Engineer: This site on the autophagy-related protein from an unclassified Symploca sets a hydrophobic helical face beside loops rich in acidic residues. How does an antibody Fv cover the greasy part while satisfying the charged rim?

The target sequence is: MHFEVRFADFLKMLSKYPDRVPVIVEKSEGSMMPDLDKPKYFVPATLTVSAFIYTIRVRLNLAEEKDLSFLIKKKVITDISNTMETIYSEYEDEDGFLYIAYS

The starting heavy chain (HC) and light chain (LC), each numbered sequentially, are: VH: QVQLKESGPGLVAPSQSLSITCTVSGLSVTSHYANWVRQPPGKGLEWLGMILYAGNVYYNSTLKSRLSISKDNSKSQIFLKMNSLQTIDDARYYCVRGVGRASLFGYWGQGTLVTVSA VL: QAVVTQESALTTSPGETVTLTCRSSTGAVTDGHFVNWVQEKPDHLFTGLIGAASNRTPGVPARFSGSLIGDKAALTITGAQTEDEAIYFCALGAGDDLVFGGGTKLTVL

Predicted complex (target, then binder):
């Protein structure tokens, strides 16, 4: 069943995290990368994609020589200088979360 | 620089429909929502509605039966349609874009004046 | 429907601190009301100042700050400047609507 969000509830949600964007991070299908211990993030809206990639590298405890890429809908994000807000506004899912895969 | 430009008819006959197009350009900060706001001559501001990036729309509860807000993200355009205009609808109509998630009314167009007369 | 009330006019001088308030007829103003502050200058030049009660919109001078004080939202200008002479509107969520206050005309002399 699909639920319409009432305006008052929409504003209440925004008031909790006014300067952050909600993100779900998951391992790409078929990837040999380690699993993340925490999939849900409320990231600063102004954080760059490159800075968030670094955050995930640290949580995965990756060796320096390992490359990490983010994908949205199976396409690699190439302009990693964009802010998380920018990619959120373009790719958010109907449930209000941005879904990013790592590989 | 972010610019918003409203394009509307200027003069509307009573009982006719109003259509206004807002074109957004030069945006360096992305927003999930855009608003329509009007200001009758010599009066304060009245919120008409908000459209989210995904297309959900929230309308002013007293006007919603007469309002339709839509958009075309590929053209960076936001549309307002209002039915059954009367002289009480005389106002300057503004397209208003949010900034980030916190600011609902960050960027404003210069507005377009709409006069309802016979 | 909620009535949002602001001072109709305030006068200040350059360098002074001035506080504008925003009150709701339905009760205390809280974070959930998602207060926004907007500045209007001649001719119909509108700019967003504050969102979510206290978040300064990017590019807005640091002298502008927003807060919740007692039952009201407040916009404080610390060290007012002559260019701050303008009309200031607050807006807040009320049920299914966003409702603007009547605006405060700030004179800086």

Analyst: All structures here, and all verdicts on whether an edit helps binding, are computed rather than measured. At the start, HC Trp47, Met50 and Tyr58 and LC Leu98 gather around target Phe7, while LC Phe34 covers the helix further along. Each variant is compared with the parent, the best design so far.

Engineer: What does HC Arg101Thr do? The arginine hydrogen-bonds to the backbone of target Arg20 and rests against Val21.

Analyst: It is predicted to be damaging, so the parent stays. No reliable pose emerges for the variant, but threonine is probably too short to reach that backbone.

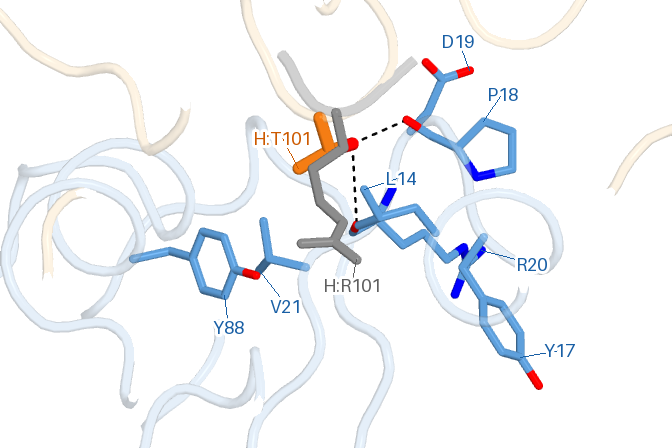
HC Arg101Thr near target Tyr17, Arg20 and Val21, with the old side chain gray, the new one orange and target residues blue. Each close-up shows one of several predicted models, with close polar atoms joined by dashes; the text counts only contacts that most of the models share.

Engineer: And HC Thr30Arg? The threonine only grazes target Glu85, Thr86 and Ser89.

Analyst: The prediction is that it is tolerated, and it is not kept. Arginine lies against target Ser89 and Glu90, and LC Asn55 gains a hydrogen bond to target Asp19. The arginine forms no salt bridge, which may be why nearby acids bring no benefit.

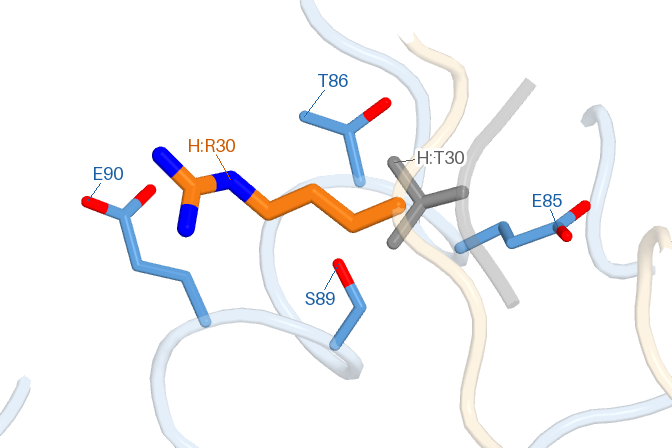
HC Thr30Arg beside target Glu85, Thr86, Ser89 and Glu90.

Engineer: HC Gly100 brushes target Glu85. What about Gly100Thr?

Analyst: This too is predicted to be tolerated, leaving the parent unchanged. Threonine finds no lasting partner, and small gains elsewhere come with the loss of LC Ala52's contact with target Pro18. The added side chain seems to have little to do.

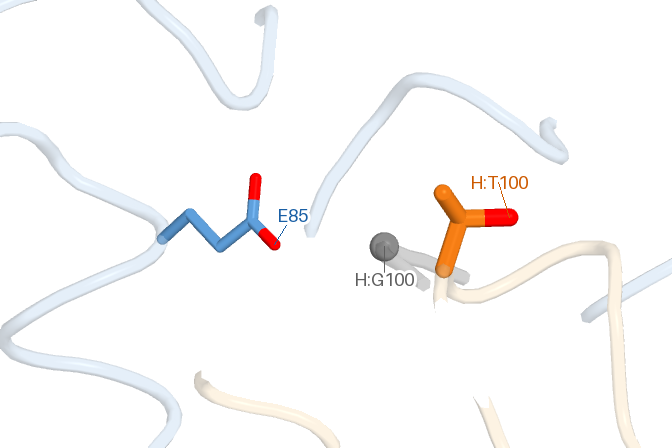
HC Gly100Thr with target Glu85.

Engineer: Take HC His32Asn with HC Tyr33Arg. The histidine sits against target Tyr88 and Ser89, the tyrosine against Phe10 and Leu14.

Analyst: The pair is predicted to be neutral and is set aside. Asn32 has no stable contact, while Arg33 touches target Phe10 and forms a salt bridge with Glu92. HC Arg101 also bonds to the target Tyr17 backbone. New polar contacts may just offset the lost packing.

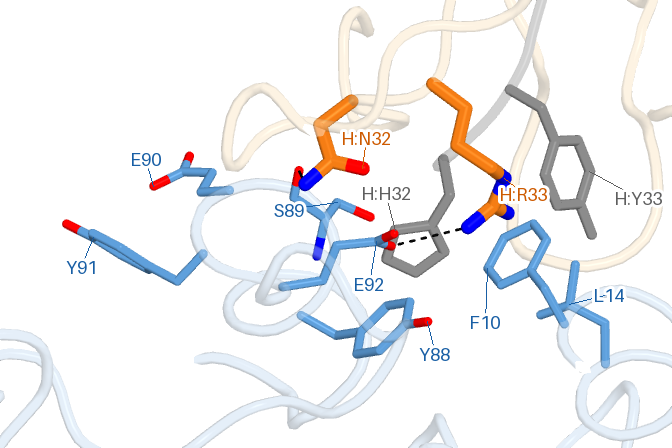
HC His32Asn and Tyr33Arg near target Phe10, Leu14, Tyr88, Ser89 and Glu92.

Engineer: HC Asn56 has no consistent target contact. How does Asn56Ser fare?

Analyst: It is tolerated in the predictions, and the parent stands. Serine nestles against target Glu94 and hydrogen-bonds to its backbone, but LC Ala52 leaves target Pro18, so the changes may cancel.

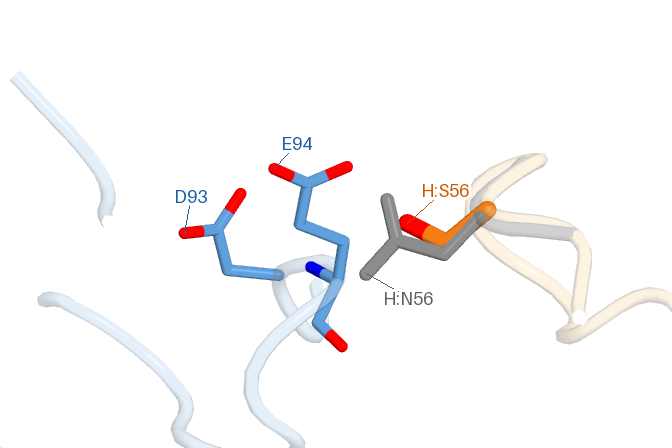
HC Asn56Ser near target Asp93 and Glu94, with the old binder laid onto the new pose.

Engineer: Suppose HC Tyr33Arg comes with HC Tyr53Gly. Tyr33 covers target Phe10 and Leu14, and Tyr53 leans on Ser89 and Glu90.

Analyst: That combination is predicted to be advantageous and becomes the parent. Arg33 lies along target Leu14 and salt-bridges Glu92, while Gly53 makes only light contact. HC Ala54 gains a backbone-to-backbone hydrogen bond with target Glu92, HC Leu52 reaches Glu94, and HC Arg101 bonds to the Leu14 backbone.

Removing the ring at 53 plausibly lets this HC loop approach the acidic loop, with Arg33 supplying a countercharge. Neither edit is tested alone, so they share the credit.

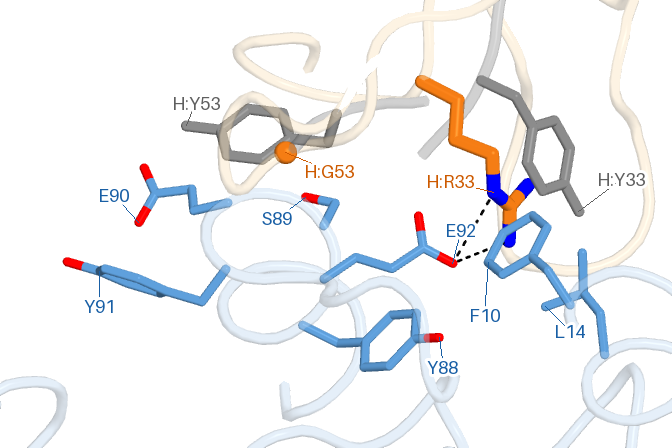
HC Tyr33Arg and Tyr53Gly near target Phe10, Leu14, Ser89, Glu90 and Glu92.

Engineer: LC Phe34 covers target Leu11, Leu14 and Ser15. What comes of Phe34Tyr?

Analyst: The edit is predicted to be tolerated, and phenylalanine stays. Tyrosine covers the same residues, though contacts elsewhere with target Pro18 and Pro22 drop away. The ring presumably does the work, and the hydroxyl adds nothing evident.

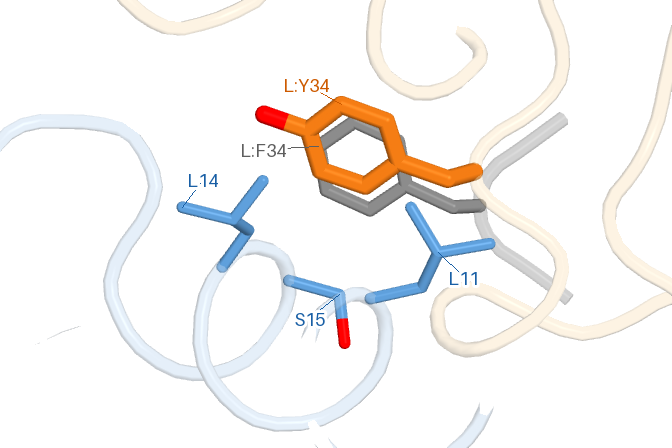
LC Phe34Tyr against target Leu11, Leu14 and Ser15.

Engineer: What about HC His32Asn alone? In this parent, the histidine touches target Ser89 and hydrogen-bonds to it.

Analyst: Here it is predicted to be advantageous, and it is carried forward. Asparagine still touches Ser89 but lacks the hydrogen bond, so the contacts do not explain the gain. A smaller polar residue may simply fit better.

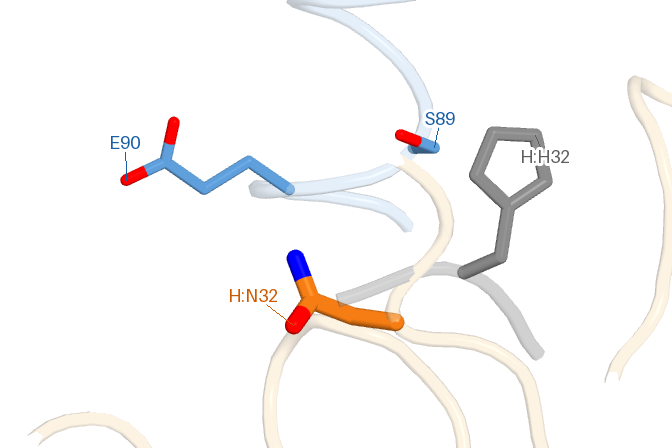
HC His32Asn beside target Ser89 and Glu90.

Engineer: Now HC Gly100Thr with LC Asp96Arg. The glycine skims target Glu85, and the aspartate, which began with a salt bridge to target Arg6, only skims Arg6 and Phe7 in this model.

Analyst: Together they are predicted to be damaging, and both are dropped. Thr100 hardly meets target Glu85, and Arg96 retains only a faint contact with Phe7. HC Leu52 and Ala54 lose target Asp93, and HC Tyr58 trades its backbone bond from target Val5 to Glu94. Repulsion from target Arg6 is a reasonable suspect, since Gly100Thr was tolerated earlier, but Asp96Arg is not isolated.

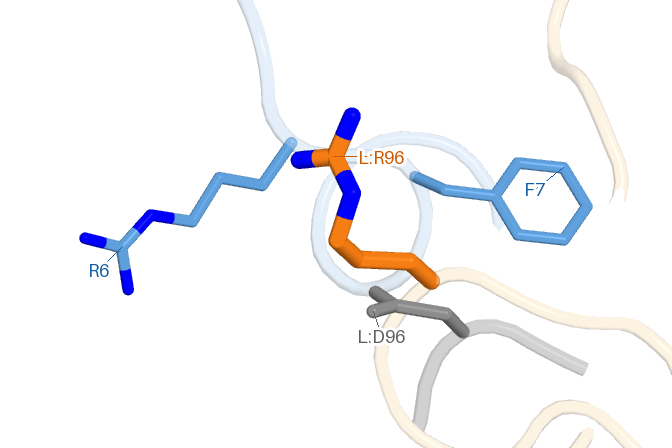
LC Asp96Arg near target Arg6 and Phe7.

Engineer: HC Asn56 now rests on target Glu94. What does Asn56Ser do in this setting?

Analyst: The predictions make it advantageous, and it joins the parent. Serine keeps the Glu94 contact and adds a hydrogen bond to target Asp93. The same edit was neutral before, so the intervening edits may have positioned the loop where a short hydroxyl side chain can reach Asp93.

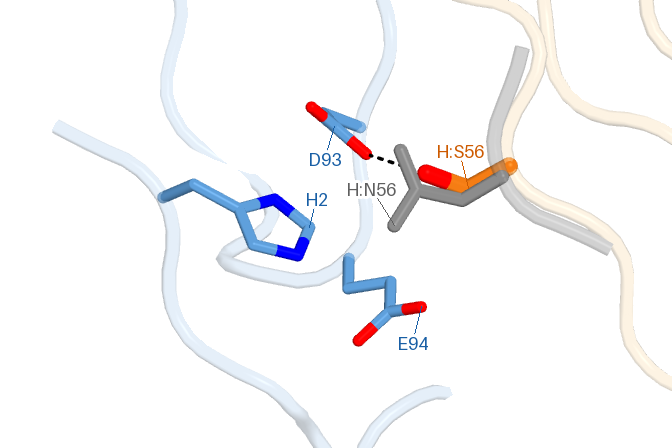
HC Asn56Ser with target His2, Asp93 and Glu94.

Engineer: And LC Asp97Asn, where the aspartate just brushes target Phe7?

Analyst: It is predicted to be tolerated and is not adopted. Asparagine is equally peripheral, suggesting that this charge matters little.

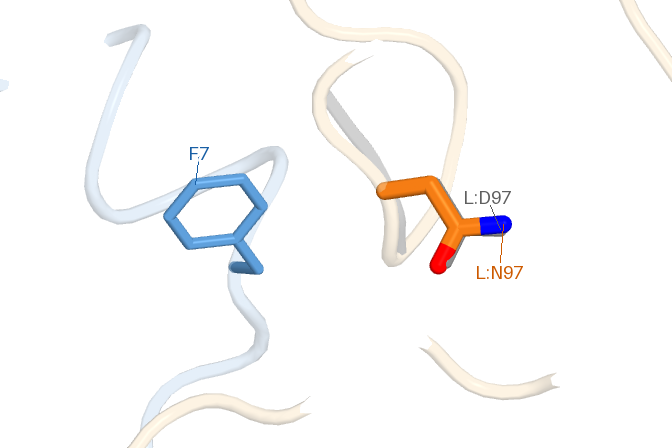
LC Asp97Asn beside target Phe7.

Engineer: Consider LC Phe34Ala with LC Ala52Pro. Phe34 spans target Leu11, Leu14 and Ser15, and Ala52 sits against Pro18.

Analyst: This variant is predicted to be severely damaging, so the parent holds. Ala34 reaches only target Leu11, and Pro52 meets Ser15 instead of Pro18. Although the HC gains contacts with target Phe10 and Tyr88, HC Leu52 loses Glu92 and Asp93, and HC Gly53 loses its backbone bond to Glu92. The Fv seems to shift, and either edit could be responsible.

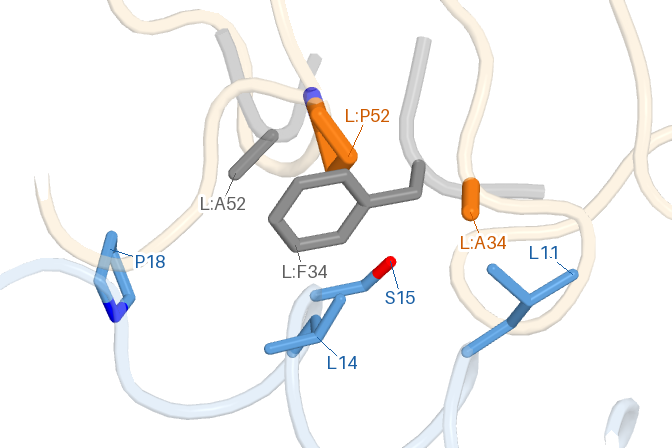
LC Phe34Ala and Ala52Pro near target Leu11, Leu14, Ser15 and Pro18.

Engineer: What if HC Thr30Arg accompanies LC Ala52Pro? Thr30 grazes target Ser89, and Ala52 touches Pro18.

Analyst: Heavy damage is predicted, and neither is kept. Arg30 also just grazes Ser89. Pro52 again moves to target Ser15, while HC Leu52 loses Glu92, Asp93 and Glu94. With LC Phe34 intact, suspicion falls on the proline.

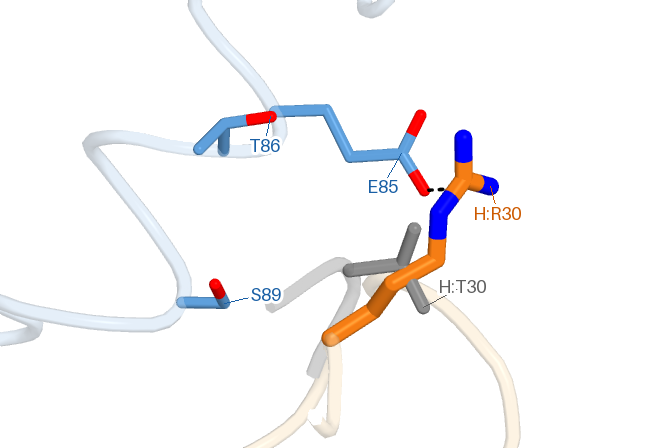
HC Thr30Arg near target Glu85, Thr86 and Ser89.

Engineer: How about LC Asp31Ala with LC Ala52Pro? Asp31 has a glancing contact with target Ser15, and Ala52 has its contact with Pro18.

Analyst: The pair is predicted to be strongly damaging and is discarded. Ala31 remains marginal, and Pro52 settles on Ser15. HC Ala102 picks up target Pro18, but the HC hold on the acidic loop loosens again, which probably matters more.

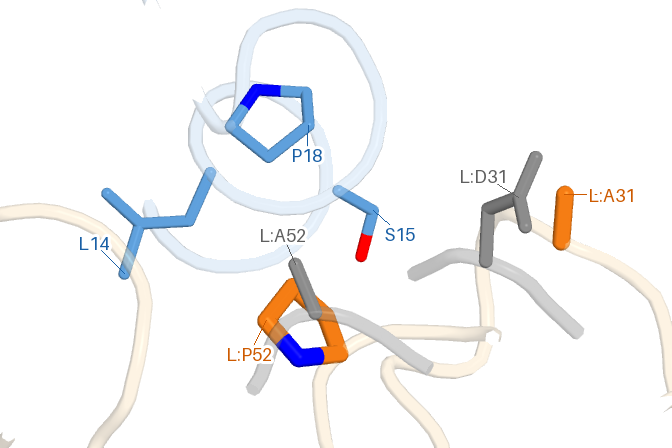
LC Asp31Ala and Ala52Pro near target Leu14, Ser15 and Pro18.

Engineer: And LC Ala52Pro with LC Asp96Arg? Ala52 lies on target Pro18, and in this parent Asp96 salt-bridges target Arg6.

Analyst: Again the prediction is very damaging, with no change of parent. Arg96 gives up the bridge and touches target Glu4, while Pro52 lies on Ser15. The HC loses its contacts with target Asp93 through Leu52 and Ala54, along with the Gly53 backbone bond. Losing the bridge may hurt, but its share cannot be separated.

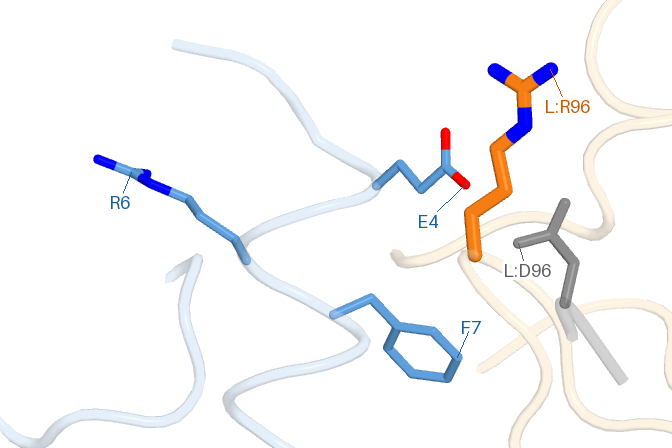
LC Asp96Arg near target Glu4, Arg6 and Phe7.

Engineer: What does LC Ala52Pro do by itself, replacing the alanine against target Pro18?

Analyst: Even alone it is predicted to be severely damaging, so alanine stays. Proline shifts to target Ser15. HC Asn32 and Arg33 gain hydrogen bonds, but HC Leu52 loses target Glu92 and Asp93, and the HC Gly53 backbone bond goes.

Proline restricts the backbone and removes an amide hydrogen, so it may reshape this LC loop and tilt the whole Fv. It is enough to account for the large losses in the paired variants, which therefore say little about its partners.

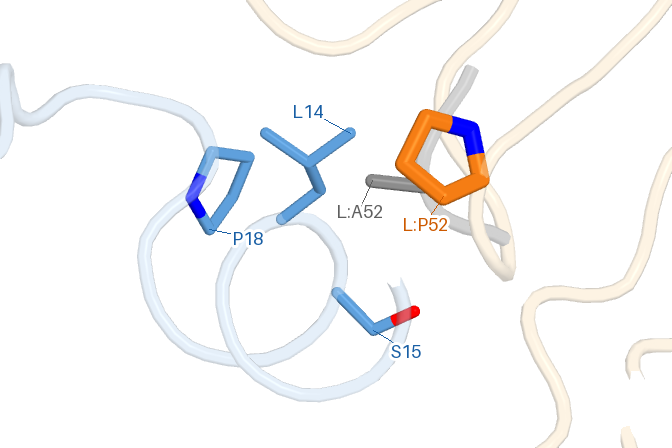
LC Ala52Pro near target Leu14, Ser15 and Pro18.

Engineer: And HC Thr30Arg alone on this parent, where threonine scarcely reaches target Ser89?

Analyst: It is predicted to be tolerated and is left out. Arginine holds no steady contact, consistent with a position at the edge of the interface.

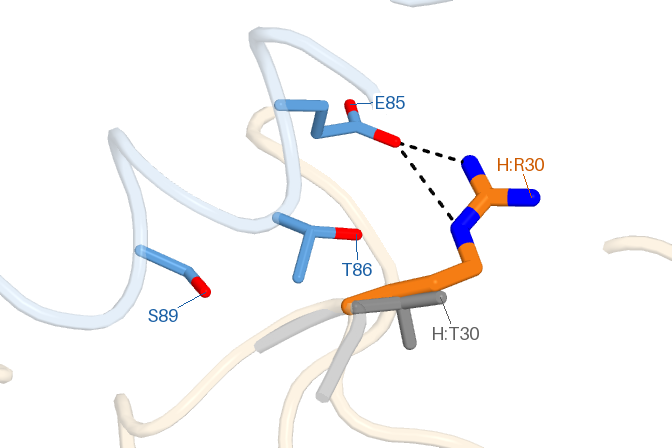
HC Thr30Arg with target Glu85, Thr86 and Ser89.

Engineer: Which design comes out best overall?

Analyst: The one carrying HC His32Asn, Tyr33Arg, Tyr53Gly and Asn56Ser, with the LC unchanged. It is predicted to bind far better than the start, though its modelled interface is only moderately confident.

Its sequence is: VH: QVQLKESGPGLVAPSQSLSITCTVSGLSVTSNRANWVRQPPGKGLEWLGMILGAGSVYYNSTLKSRLSISKDNSKSQIFLKMNSLQTIDDARYYCVRGVGRASLFGYWGQGTLVTVSA VL: QAVVTQESALTTSPGETVTLTCRSSTGAVTDGHFVNWVQEKPDHLFTGLIGAASNRTPGVPARFSGSLIGDKAALTITGAQTEDEAIYFCALGAGDDLVFGGGTKLTVL

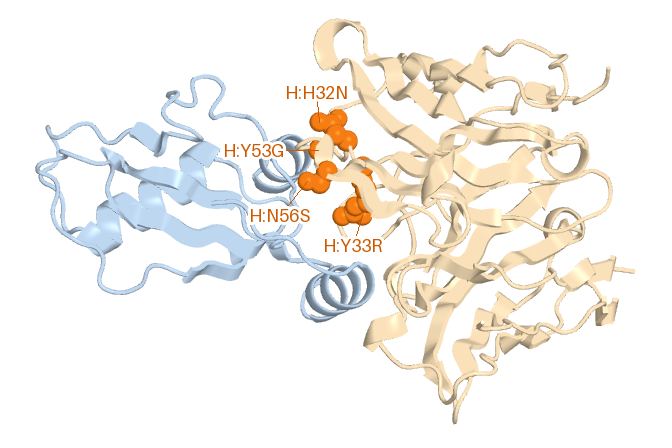
The whole final complex, with the target pale blue, the binder pale orange and side chains that differ from the start as orange spheres.

Engineer: So what does this target want from a binder?

Analyst: The predictions favor hydrophobic cover for the helix. HC Trp47, Met50, Leu52 and Tyr58 and LC Leu98 supply it at target Phe7 and Phe10, though they go untested. An aromatic ring at LC 34 suits target Leu11 and Leu14.

At target Glu92 to Glu94, they favor close approach and polar partners: arginine at HC 33 together with glycine at HC 53, backbone hydrogen bonds from HC 53 and 54, and serine at HC 56. Asparagine is preferred at HC 32 in that setting. On the other flank, they favor a long arginine at HC 101 reaching the backbone of target Tyr17 and Arg20, and alanine at LC 52 against Pro18.

They argue against proline at LC 52, threonine at HC 101 and, less certainly, a positive charge at LC 96, where aspartate can pair with target Arg6. The edits tried at HC 30, HC 100 and LC 97 offer no predicted gain.